# Varying an antibody against MftB

The target is the bacterial mycofactocin biosynthesis chaperone MftB.

Target sequence: MRSESVCLLNEGVQVRSERFGLLFYDYRGPRLYFLPTKDLIKDHFFNGKHTVSNLIEYICAKHREWPCLMVKKWLNHALDMLEGKGLIYEQSVC

Starting Fv, numbered sequentially along its heavy (H:) and light (L:) chains: VH: EVQLVQSGAEVKKPGASVKVSCKASGYDFFMYNMHWVRQAPGQGLEWIGYINPFFGEKTYARKFQGRVTMTADTSTSTVYMELSSLRSEDTAVYYCARSDQFEPAPLDYWGQGTLVTVSS VL: DVQVTQSPSSLSASVGDRVTITCRSSQSINLGFINNGLSWYLHKPGKAPQLLIYEVSNRASGVPDRFSGSGSGTDFTLTISSLQPEDFATYYCQQYDNDLYTFGQGTKVEIK

A model of the two together, with the target as the first chain:
Amino acid sequence: MRSESVCLLNEGVQVRSERFGLLFYDYRGPRLYFLPTKDLIKDHFFNGKHTVSNLIEYICAKHREWPCLMVKKWLNHALDMLEGKGLIYEQSVC
Amino acid sequence: EVQLVQSGAEVKKPGASVKVSCKASGYDFFMYNMHWVRQAPGQGLEWIGYINPFFGEKTYARKFQGRVTMTADTSTSTVYMELSSLRSEDTAVYYCARSDQFEPAPLDYWGQGTLVTVSS
Amino acid sequence: DVQVTQSPSSLSASVGDRVTITCRSSQSINLGFINNGLSWYLHKPGKAPQLLIYEVSNRASGVPDRFSGSGSGTDFTLTISSLQPEDFATYYCQQYDNDLYTFGQGTKVEIK
Repeated sequence: MRSESVCLLNEGVQVRSERFGLLFYDYRGPRLYFLPTKDLIKDHFFNGKHTVSNLIEYICAKHREWPCLMVKKWLNHALDMLEGKGLIYEQSVC
Repeated sequence: EVQLVQSGAEVKKPGASVKVSCKASGYDFFMYNMHWVRQAPGQGLEWIGYINPFFGEKTYARKFQGRVTMTADTSTSTVYMELSSLRSEDTAVYYCARSDQFEPAPLDYWGQGTLVTVSS
Repeated sequence: DVQVTQSPSSLSASVGDRVTITCRSSQSINLGFINNGLSWYLHKPGKAPQLLIYEVSNRASGVPDRFSGSGSGTDFTLTISSLQPEDFATYYCQQYDNDLYTFGQGTKVEIK
């Protein structure tokens, strides 16, 4: 995932924040998928108003005990998996 | 290359505790859960639990609740499993194995195993 | 808790035989609604277990084509289309989800 990109839901996909992560609804399947990310990623991240870099900075500021390079890798792994499942897509903002 | 290297064999008396280590290399330690699985002589594979090294969360099989503790040392990419109140039935080879912390989550790479012998 | 039962517990076969091993889960595996799956492992004495099949039917990297998995709902099958000398081992199925991993009791495949 490029840090200067936003992430958007694919057509027919919705997401909701849950207590221990994100619940994706894919009406195309139909399919439910739970991503166990706790409170680190809010469902509104996928409205395209915040870049991947913005989210990394937010998580690193909130969790100073975690190496920020590891937060970046962790987040990119999660987003790559969601993209591979066809739940989201990346859009460059430059 | 992904490698999981475990600590050496242990011999313990009943009632003692054992702590087995599993050092990970060749991948991003935070991206995968680390599981522990054992096999007693003449028995099948038995899942003990896992730790998520990113969040520090642990999930243990019901049978081991209260006797097992898993910890992760992120500076050394090492997971530890401690089993307390040992009995002869705990004699087994203990394996660490990893899975993706997201989905799907098979146990794709395994350590070499650590023989723990509990003898009275 | 999920219960996973394999059959048979053991079998004898010759090189070249087609071997099938079944696995039954007490809970349906429904990949459309809840993240879960079923995997198969090979285990030989003195060696670490080896992943063969994940998500019911996907072969792990480096696993020969003679291994295949199938099934749905609660009933699953591992098939070895032509048994090779290196395939004499104990095979385990395992159901997994976000929280729990449950192995079957194992099936020992022995040389006849």

Every structure and binding effect described here is computed, and none is measured.

## 1. L:p.Ile34Leu

In the starting antibody, our first reference, L:Ile34 of CDR-L1 only grazes the target's Leu32 (target residues carry no prefix). The binder is modified through L:p.Ile34Leu, and its predicted affinity rises sharply.

L:Leu34 packs against Arg31 and Tyr33 and forms a backbone-to-backbone hydrogen bond with Leu32, while H:Phe102 gains contact with Thr37. Leucine's shape probably lets the loop settle along this target strand. This design becomes the reference.

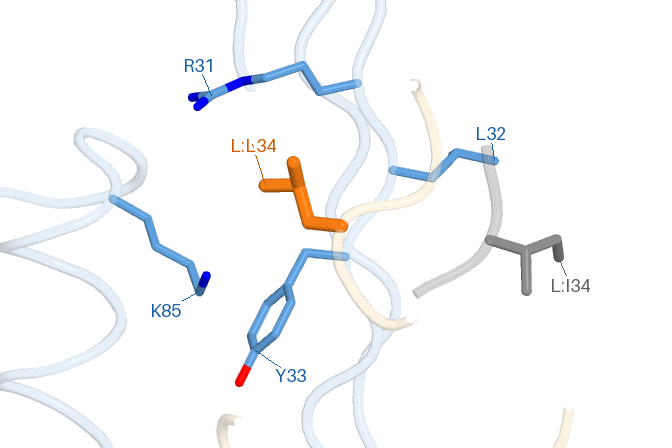
L:p.Ile34Leu beside Arg31, Leu32 and Tyr33, with the old binder overlaid on the new pose, the old side chain gray, the new orange and target residues blue. Throughout, dashed lines are the polar contacts of just the one model drawn; the text follows the consensus of the predictions, so the two can differ.

## 2. H:p.Glu57Tyr + L:p.Leu34Gln

H:Glu57 in CDR-H2 forms a salt bridge with Lys38, and L:Leu34 lies along Arg31, Leu32 and Tyr33. Incorporating H:p.Glu57Tyr + L:p.Leu34Gln is predicted to reduce affinity greatly.

The complex cannot be modelled reliably, so the new contacts are unknown. Losing a charge pair or making a hydrophobic contact polar could each be responsible. The reference stays.

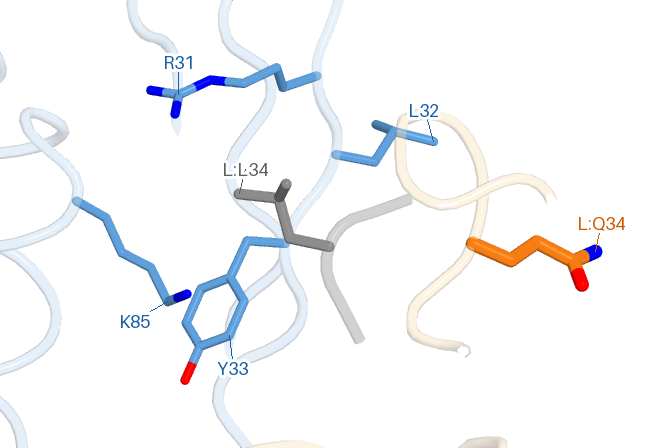
L:p.Leu34Gln near Arg31, Leu32 and Tyr33, with the variant overlaid on the earlier design's pose.

## 3. H:p.Met31Leu + L:p.Asn58Ser

H:Met31 in CDR-H1 touches the helical residues Lys73, Trp74 and His77, whereas L:Asn58 in CDR-L2 has no consistent partner on the target. If H:p.Met31Leu + L:p.Asn58Ser is introduced, the computed verdict for binding is improvement.

H:Leu31 keeps Trp74 and His77, neighboring H:Phe30 picks up Lys73, and L:Ser58 makes no lasting contact. The less flexible leucine may suit the helix surface, although neither mutation is tested alone. Both join the reference.

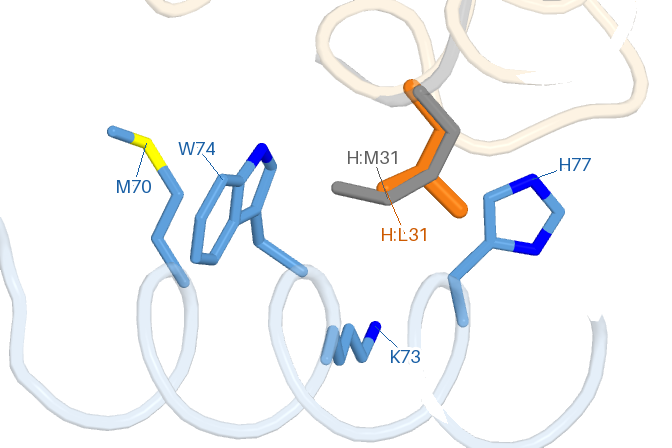
H:p.Met31Leu beside Lys73, Trp74 and His77.

## 4. H:p.Phe102Trp

H:Phe102 in CDR-H3 nestles among Leu35, Pro36, Thr37, Trp74, His77, Ala78 and Met81, and its backbone hydrogen-bonds to Tyr33. In the H:p.Phe102Trp variant, predicted recognition of the target is far poorer than in the reference.

Tryptophan packs against the same residues, but the hydrogen bond disappears, as does the packing of H:Glu103 against Met81 and L:Asn35 against Tyr33. The larger ring probably overfills the site and displaces its neighbors. Phenylalanine is kept.

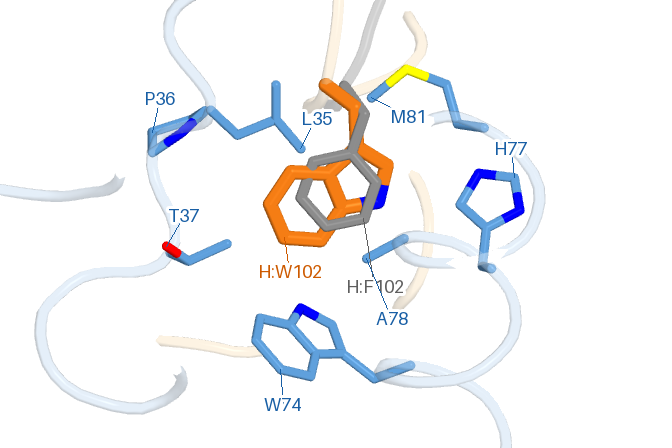
H:p.Phe102Trp among Leu35, Pro36, Trp74, His77 and Met81.

## 5. H:p.Phe30Asp

H:Phe30 in CDR-H1 rests on Met70 and Lys73. When the binder is modified through H:p.Phe30Asp, its modelled affinity falls.

Aspartate retains Met70 but loses Lys73, despite their opposite charges. Added contacts from L:Phe33 and L:Leu34 to Tyr33 do not compensate. A broad ring seems better suited to covering methionine and the hydrocarbon stem of lysine. The reference is unchanged.

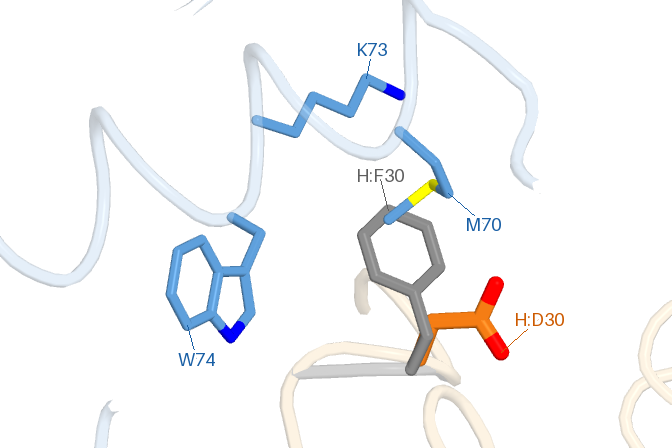
H:p.Phe30Asp beside Met70, Lys73 and Trp74.

## 6. H:p.Leu31Thr

H:Leu31 lies against the rings of Trp74 and His77. Incorporating H:p.Leu31Thr is expected to reduce affinity.

Threonine reaches only His77, and H:Phe102 loses Thr37. Both methionine and leucine reach Trp74, which suggests that threonine is too short or too polar for this spot. Leucine remains.

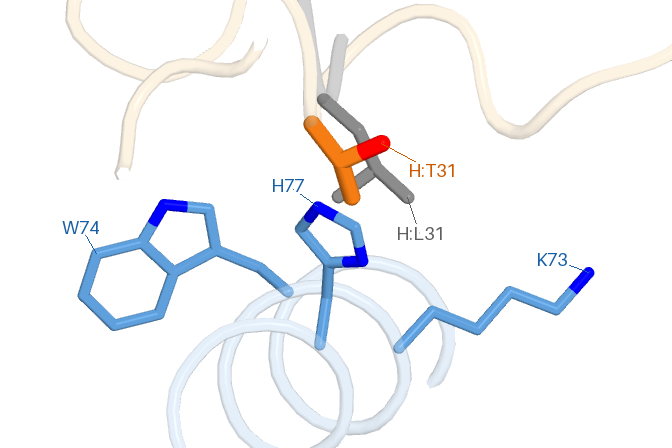
H:p.Leu31Thr beside Lys73, Trp74 and His77.

## 7. H:p.Phe30Leu

The ring of H:Phe30 spans Met70 and Lys73. If H:p.Phe30Leu is introduced, the predicted verdict for binding is impairment.

Like aspartate, leucine holds Met70 and lets go of Lys73. Hydrophobicity alone therefore appears insufficient, and the ring's reach or flat face probably matters. The mutation is dropped.

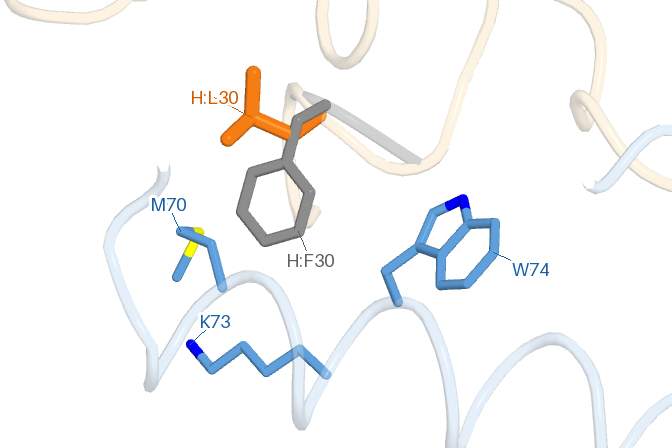
H:p.Phe30Leu beside Met70, Lys73 and Trp74.

## 8. H:p.Phe55Ser

H:Phe55 in CDR-H2 contacts Lys38, Leu40, Trp66 and Trp74. In the H:p.Phe55Ser variant, computed recognition of the target is about equal to that of the reference.

Serine merely brushes Lys38, and H:Phe102 loses Thr37. Meanwhile, L:Phe33 gains Phe34, and L:Leu34 packs against Arg31 and Tyr33, contacts that come and go between models. These gains may offset the loss, or the ring may contribute less than its contacts suggest. The reference keeps phenylalanine.

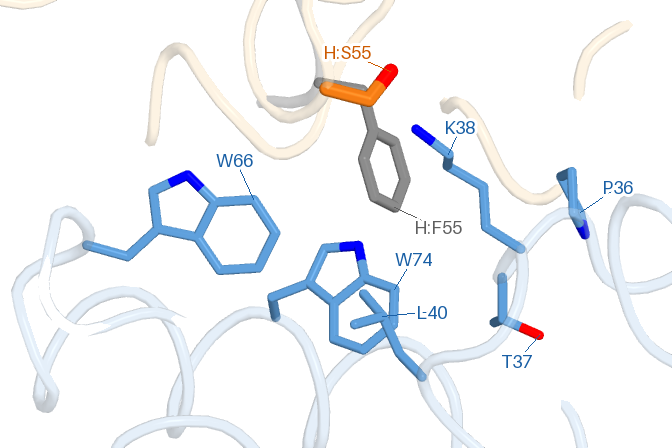
H:p.Phe55Ser near Lys38, Leu40, Trp66 and Trp74.

## 9. L:p.Leu34Val

In the current reference, L:Leu34 touches the target's Leu32, and their backbones share a hydrogen bond. The binder is modified through L:p.Leu34Val, and its predicted affinity holds roughly steady.

Valine preserves both interactions and also meets Arg31 and Tyr33. Since valine branches at the same carbon as isoleucine, branching alone cannot explain isoleucine's poorer showing. The exact fit seems to count. Leucine is retained.

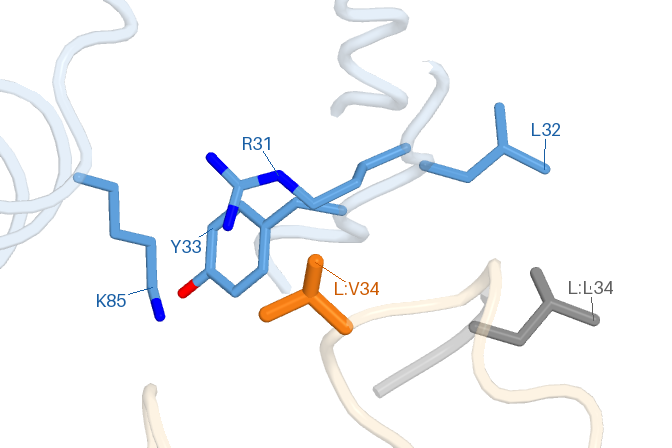
L:p.Leu34Val beside Arg31, Leu32 and Tyr33, with the old binder overlaid on the new pose.

## 10. L:p.Gly32Leu

L:Gly32 in CDR-L1 makes a backbone-to-backbone hydrogen bond with the target's Leu32. Incorporating L:p.Gly32Leu is predicted to boost affinity.

The bond persists, and the new side chain adds no target contact of its own. However, L:Leu34 regains Arg31 and Tyr33, and H:Phe55 reaches Thr37. Replacing flexible glycine may steady the loop in a shape that suits the strand. This design becomes the reference.

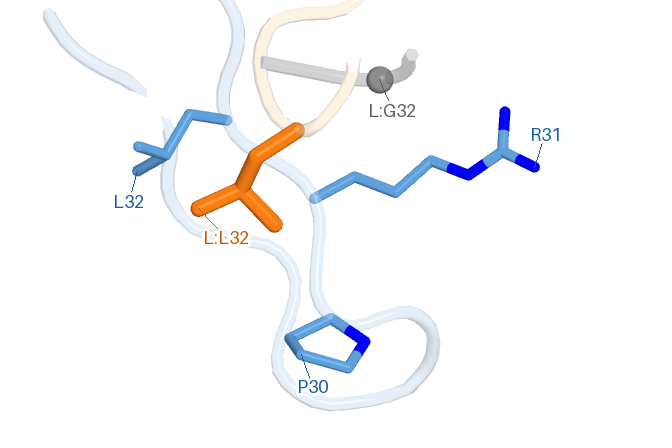
L:p.Gly32Leu beside the target's Pro30, Arg31 and Leu32.

## 11. H:p.Glu103Asp

H:Glu103 in CDR-H3 leans on Met81 and forms a salt bridge with Lys85. If H:p.Glu103Asp is introduced, the modelled verdict for binding is essentially no change.

Aspartate maintains both interactions, presumably because the flexible lysine can accommodate a shorter acid. Glutamate stays in the reference.

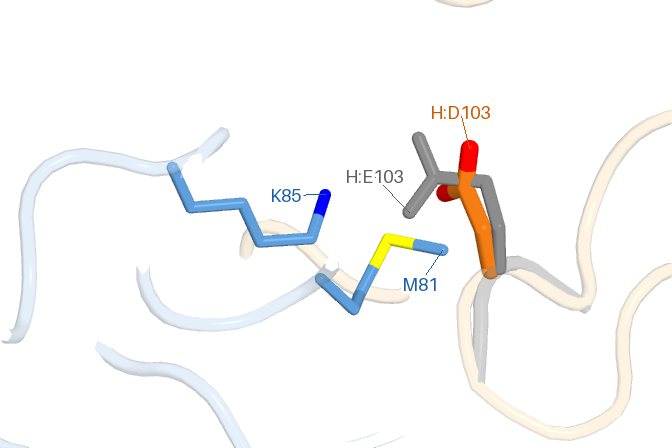
H:p.Glu103Asp beside Met81 and Lys85.

## 12. H:p.Gln101Tyr

H:Gln101 in CDR-H3 hydrogen-bonds to Trp74. In the H:p.Gln101Tyr variant, predicted recognition of the target is poorer than in the reference.

Tyrosine instead packs against Pro36 and hydrogen-bonds to its backbone. H:Phe55 and H:Phe102 both lose Thr37, and H:Glu57 no longer packs against Lys38. The bulky ring apparently gains its contacts at the expense of the Trp74 bond and the fit along this target loop. Glutamine is kept.

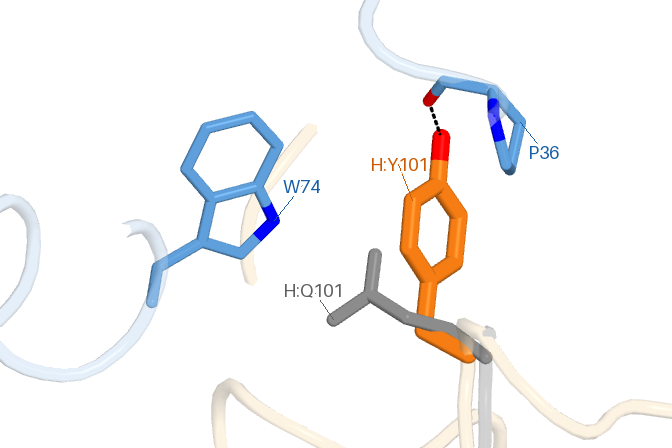
H:p.Gln101Tyr near Pro36 and Trp74.

## 13. H:p.Asp28Gln + L:p.Asn35Gly

H:Asp28 in CDR-H1 packs against Lys73 and forms a salt bridge with it. L:Asn35 in CDR-L1 touches Tyr33 and Phe34 and hydrogen-bonds to the latter's backbone. When the binder is modified through H:p.Asp28Gln + L:p.Asn35Gly, its computed affinity falls.

Neutral H:Gln28 still touches Lys73 but loses the salt bridge, and L:Gly35 has no stable contact. Either loss could explain the result, and neither mutation is carried forward.

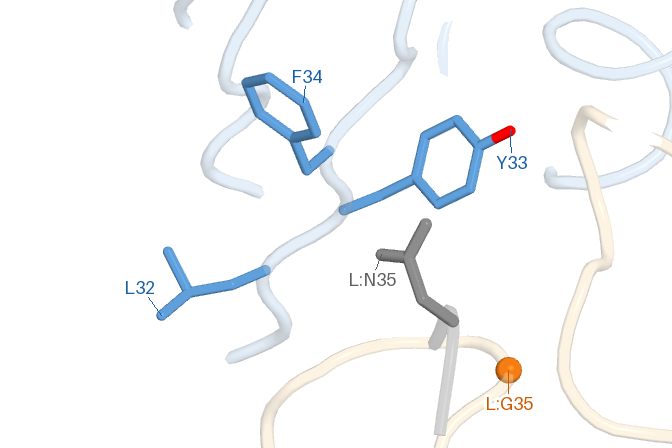
L:p.Asn35Gly beside Leu32, Tyr33 and Phe34.

## 14. H:p.Phe30Leu

With L:Leu32 now in the reference, H:Phe30 still covers Met70 and Lys73. Incorporating H:p.Phe30Leu in this background is expected to reduce affinity.

Leucine again touches only Met70. H:Asp28 also stops packing against Lys73, and H:Phe55 loses Thr37. The repeat supports the inference that the ring is needed to span this stretch of helix. The reference stands.

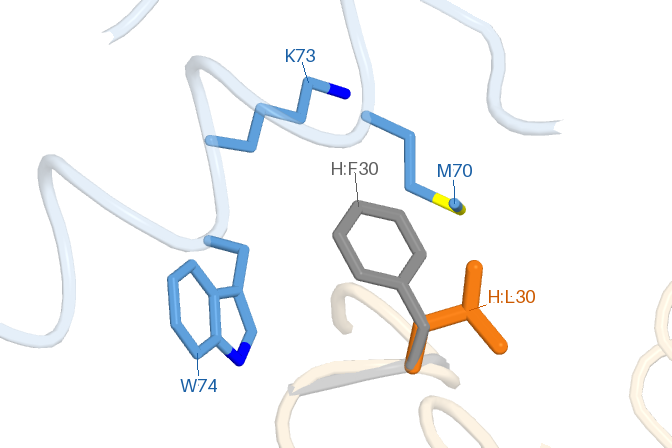
H:p.Phe30Leu near Met70, Lys73 and Trp74.

## 15. H:p.Tyr32Val + L:p.Glu55Asp

Neither H:Tyr32 in CDR-H1 nor L:Glu55 in CDR-L2 consistently touches the target. If H:p.Tyr32Val + L:p.Glu55Asp is introduced, the predicted verdict for binding is impairment.

The replacements make no lasting contact either, so the contacts do not explain the result. One or both original residues might support the shape of the binding loops. Both are retained.

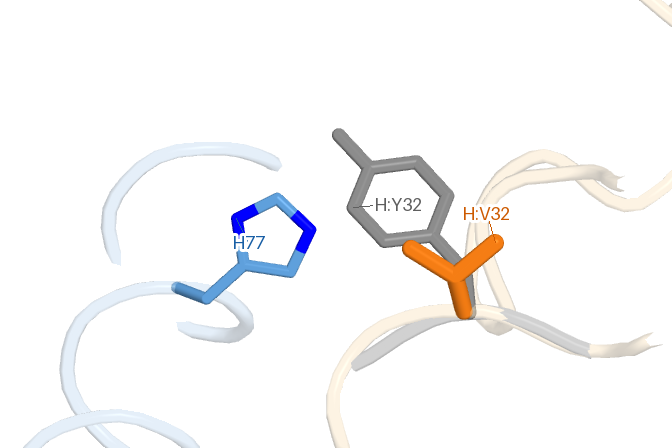
H:p.Tyr32Val shown with His77.

## The resulting antibody

Design 10 is the best overall, with predicted binding far better than that of the start. It carries H:p.Met31Leu + L:p.Gly32Leu + L:p.Ile34Leu + L:p.Asn58Ser, and its interface is modelled with confidence.

Final sequence: VH: EVQLVQSGAEVKKPGASVKVSCKASGYDFFLYNMHWVRQAPGQGLEWIGYINPFFGEKTYARKFQGRVTMTADTSTSTVYMELSSLRSEDTAVYYCARSDQFEPAPLDYWGQGTLVTVSS VL: DVQVTQSPSSLSASVGDRVTITCRSSQSINLLFLNNGLSWYLHKPGKAPQLLIYEVSSRASGVPDRFSGSGSGTDFTLTISSLQPEDFATYYCQQYDNDLYTFGQGTKVEIK

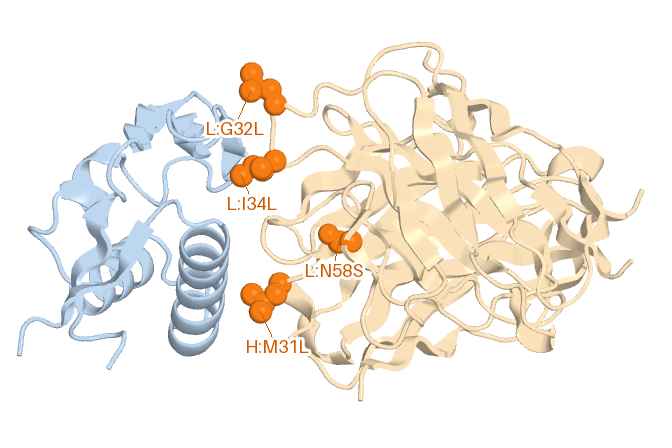
The whole final complex, with the target pale blue, the binder pale orange and side chains that differ from the start as orange spheres.

## What MftB wants from a binder

The predictions favor phenylalanine at H:102, seated between the target's Leu35 to Thr37 segment and the helix bearing Trp74 and Met81. Along that helix, they favor phenylalanine at H:30 and a hydrophobic side chain such as leucine at H:31, with H:Gln101 hydrogen-bonding to Trp74.

On the strand from Arg31 to Phe34, the favored models pair CDR-L1 with the target's backbone, using leucine at L:32, leucine or valine at L:34, and asparagine at L:35. Acids at H:28, H:57 and H:103 meet Lys73, Lys38 and Lys85, respectively. Either acid serves at H:103, while the evidence for H:28, H:57 and L:35 comes only from paired mutations. H:55 tolerates serine despite the broad contacts of its phenylalanine.

The predictions argue against bulkier rings at H:101 and H:102, leucine or aspartate at H:30, threonine at H:31, glycine at L:32 and isoleucine at L:34. They also caution against assuming that a loop residue without target contacts is free to change.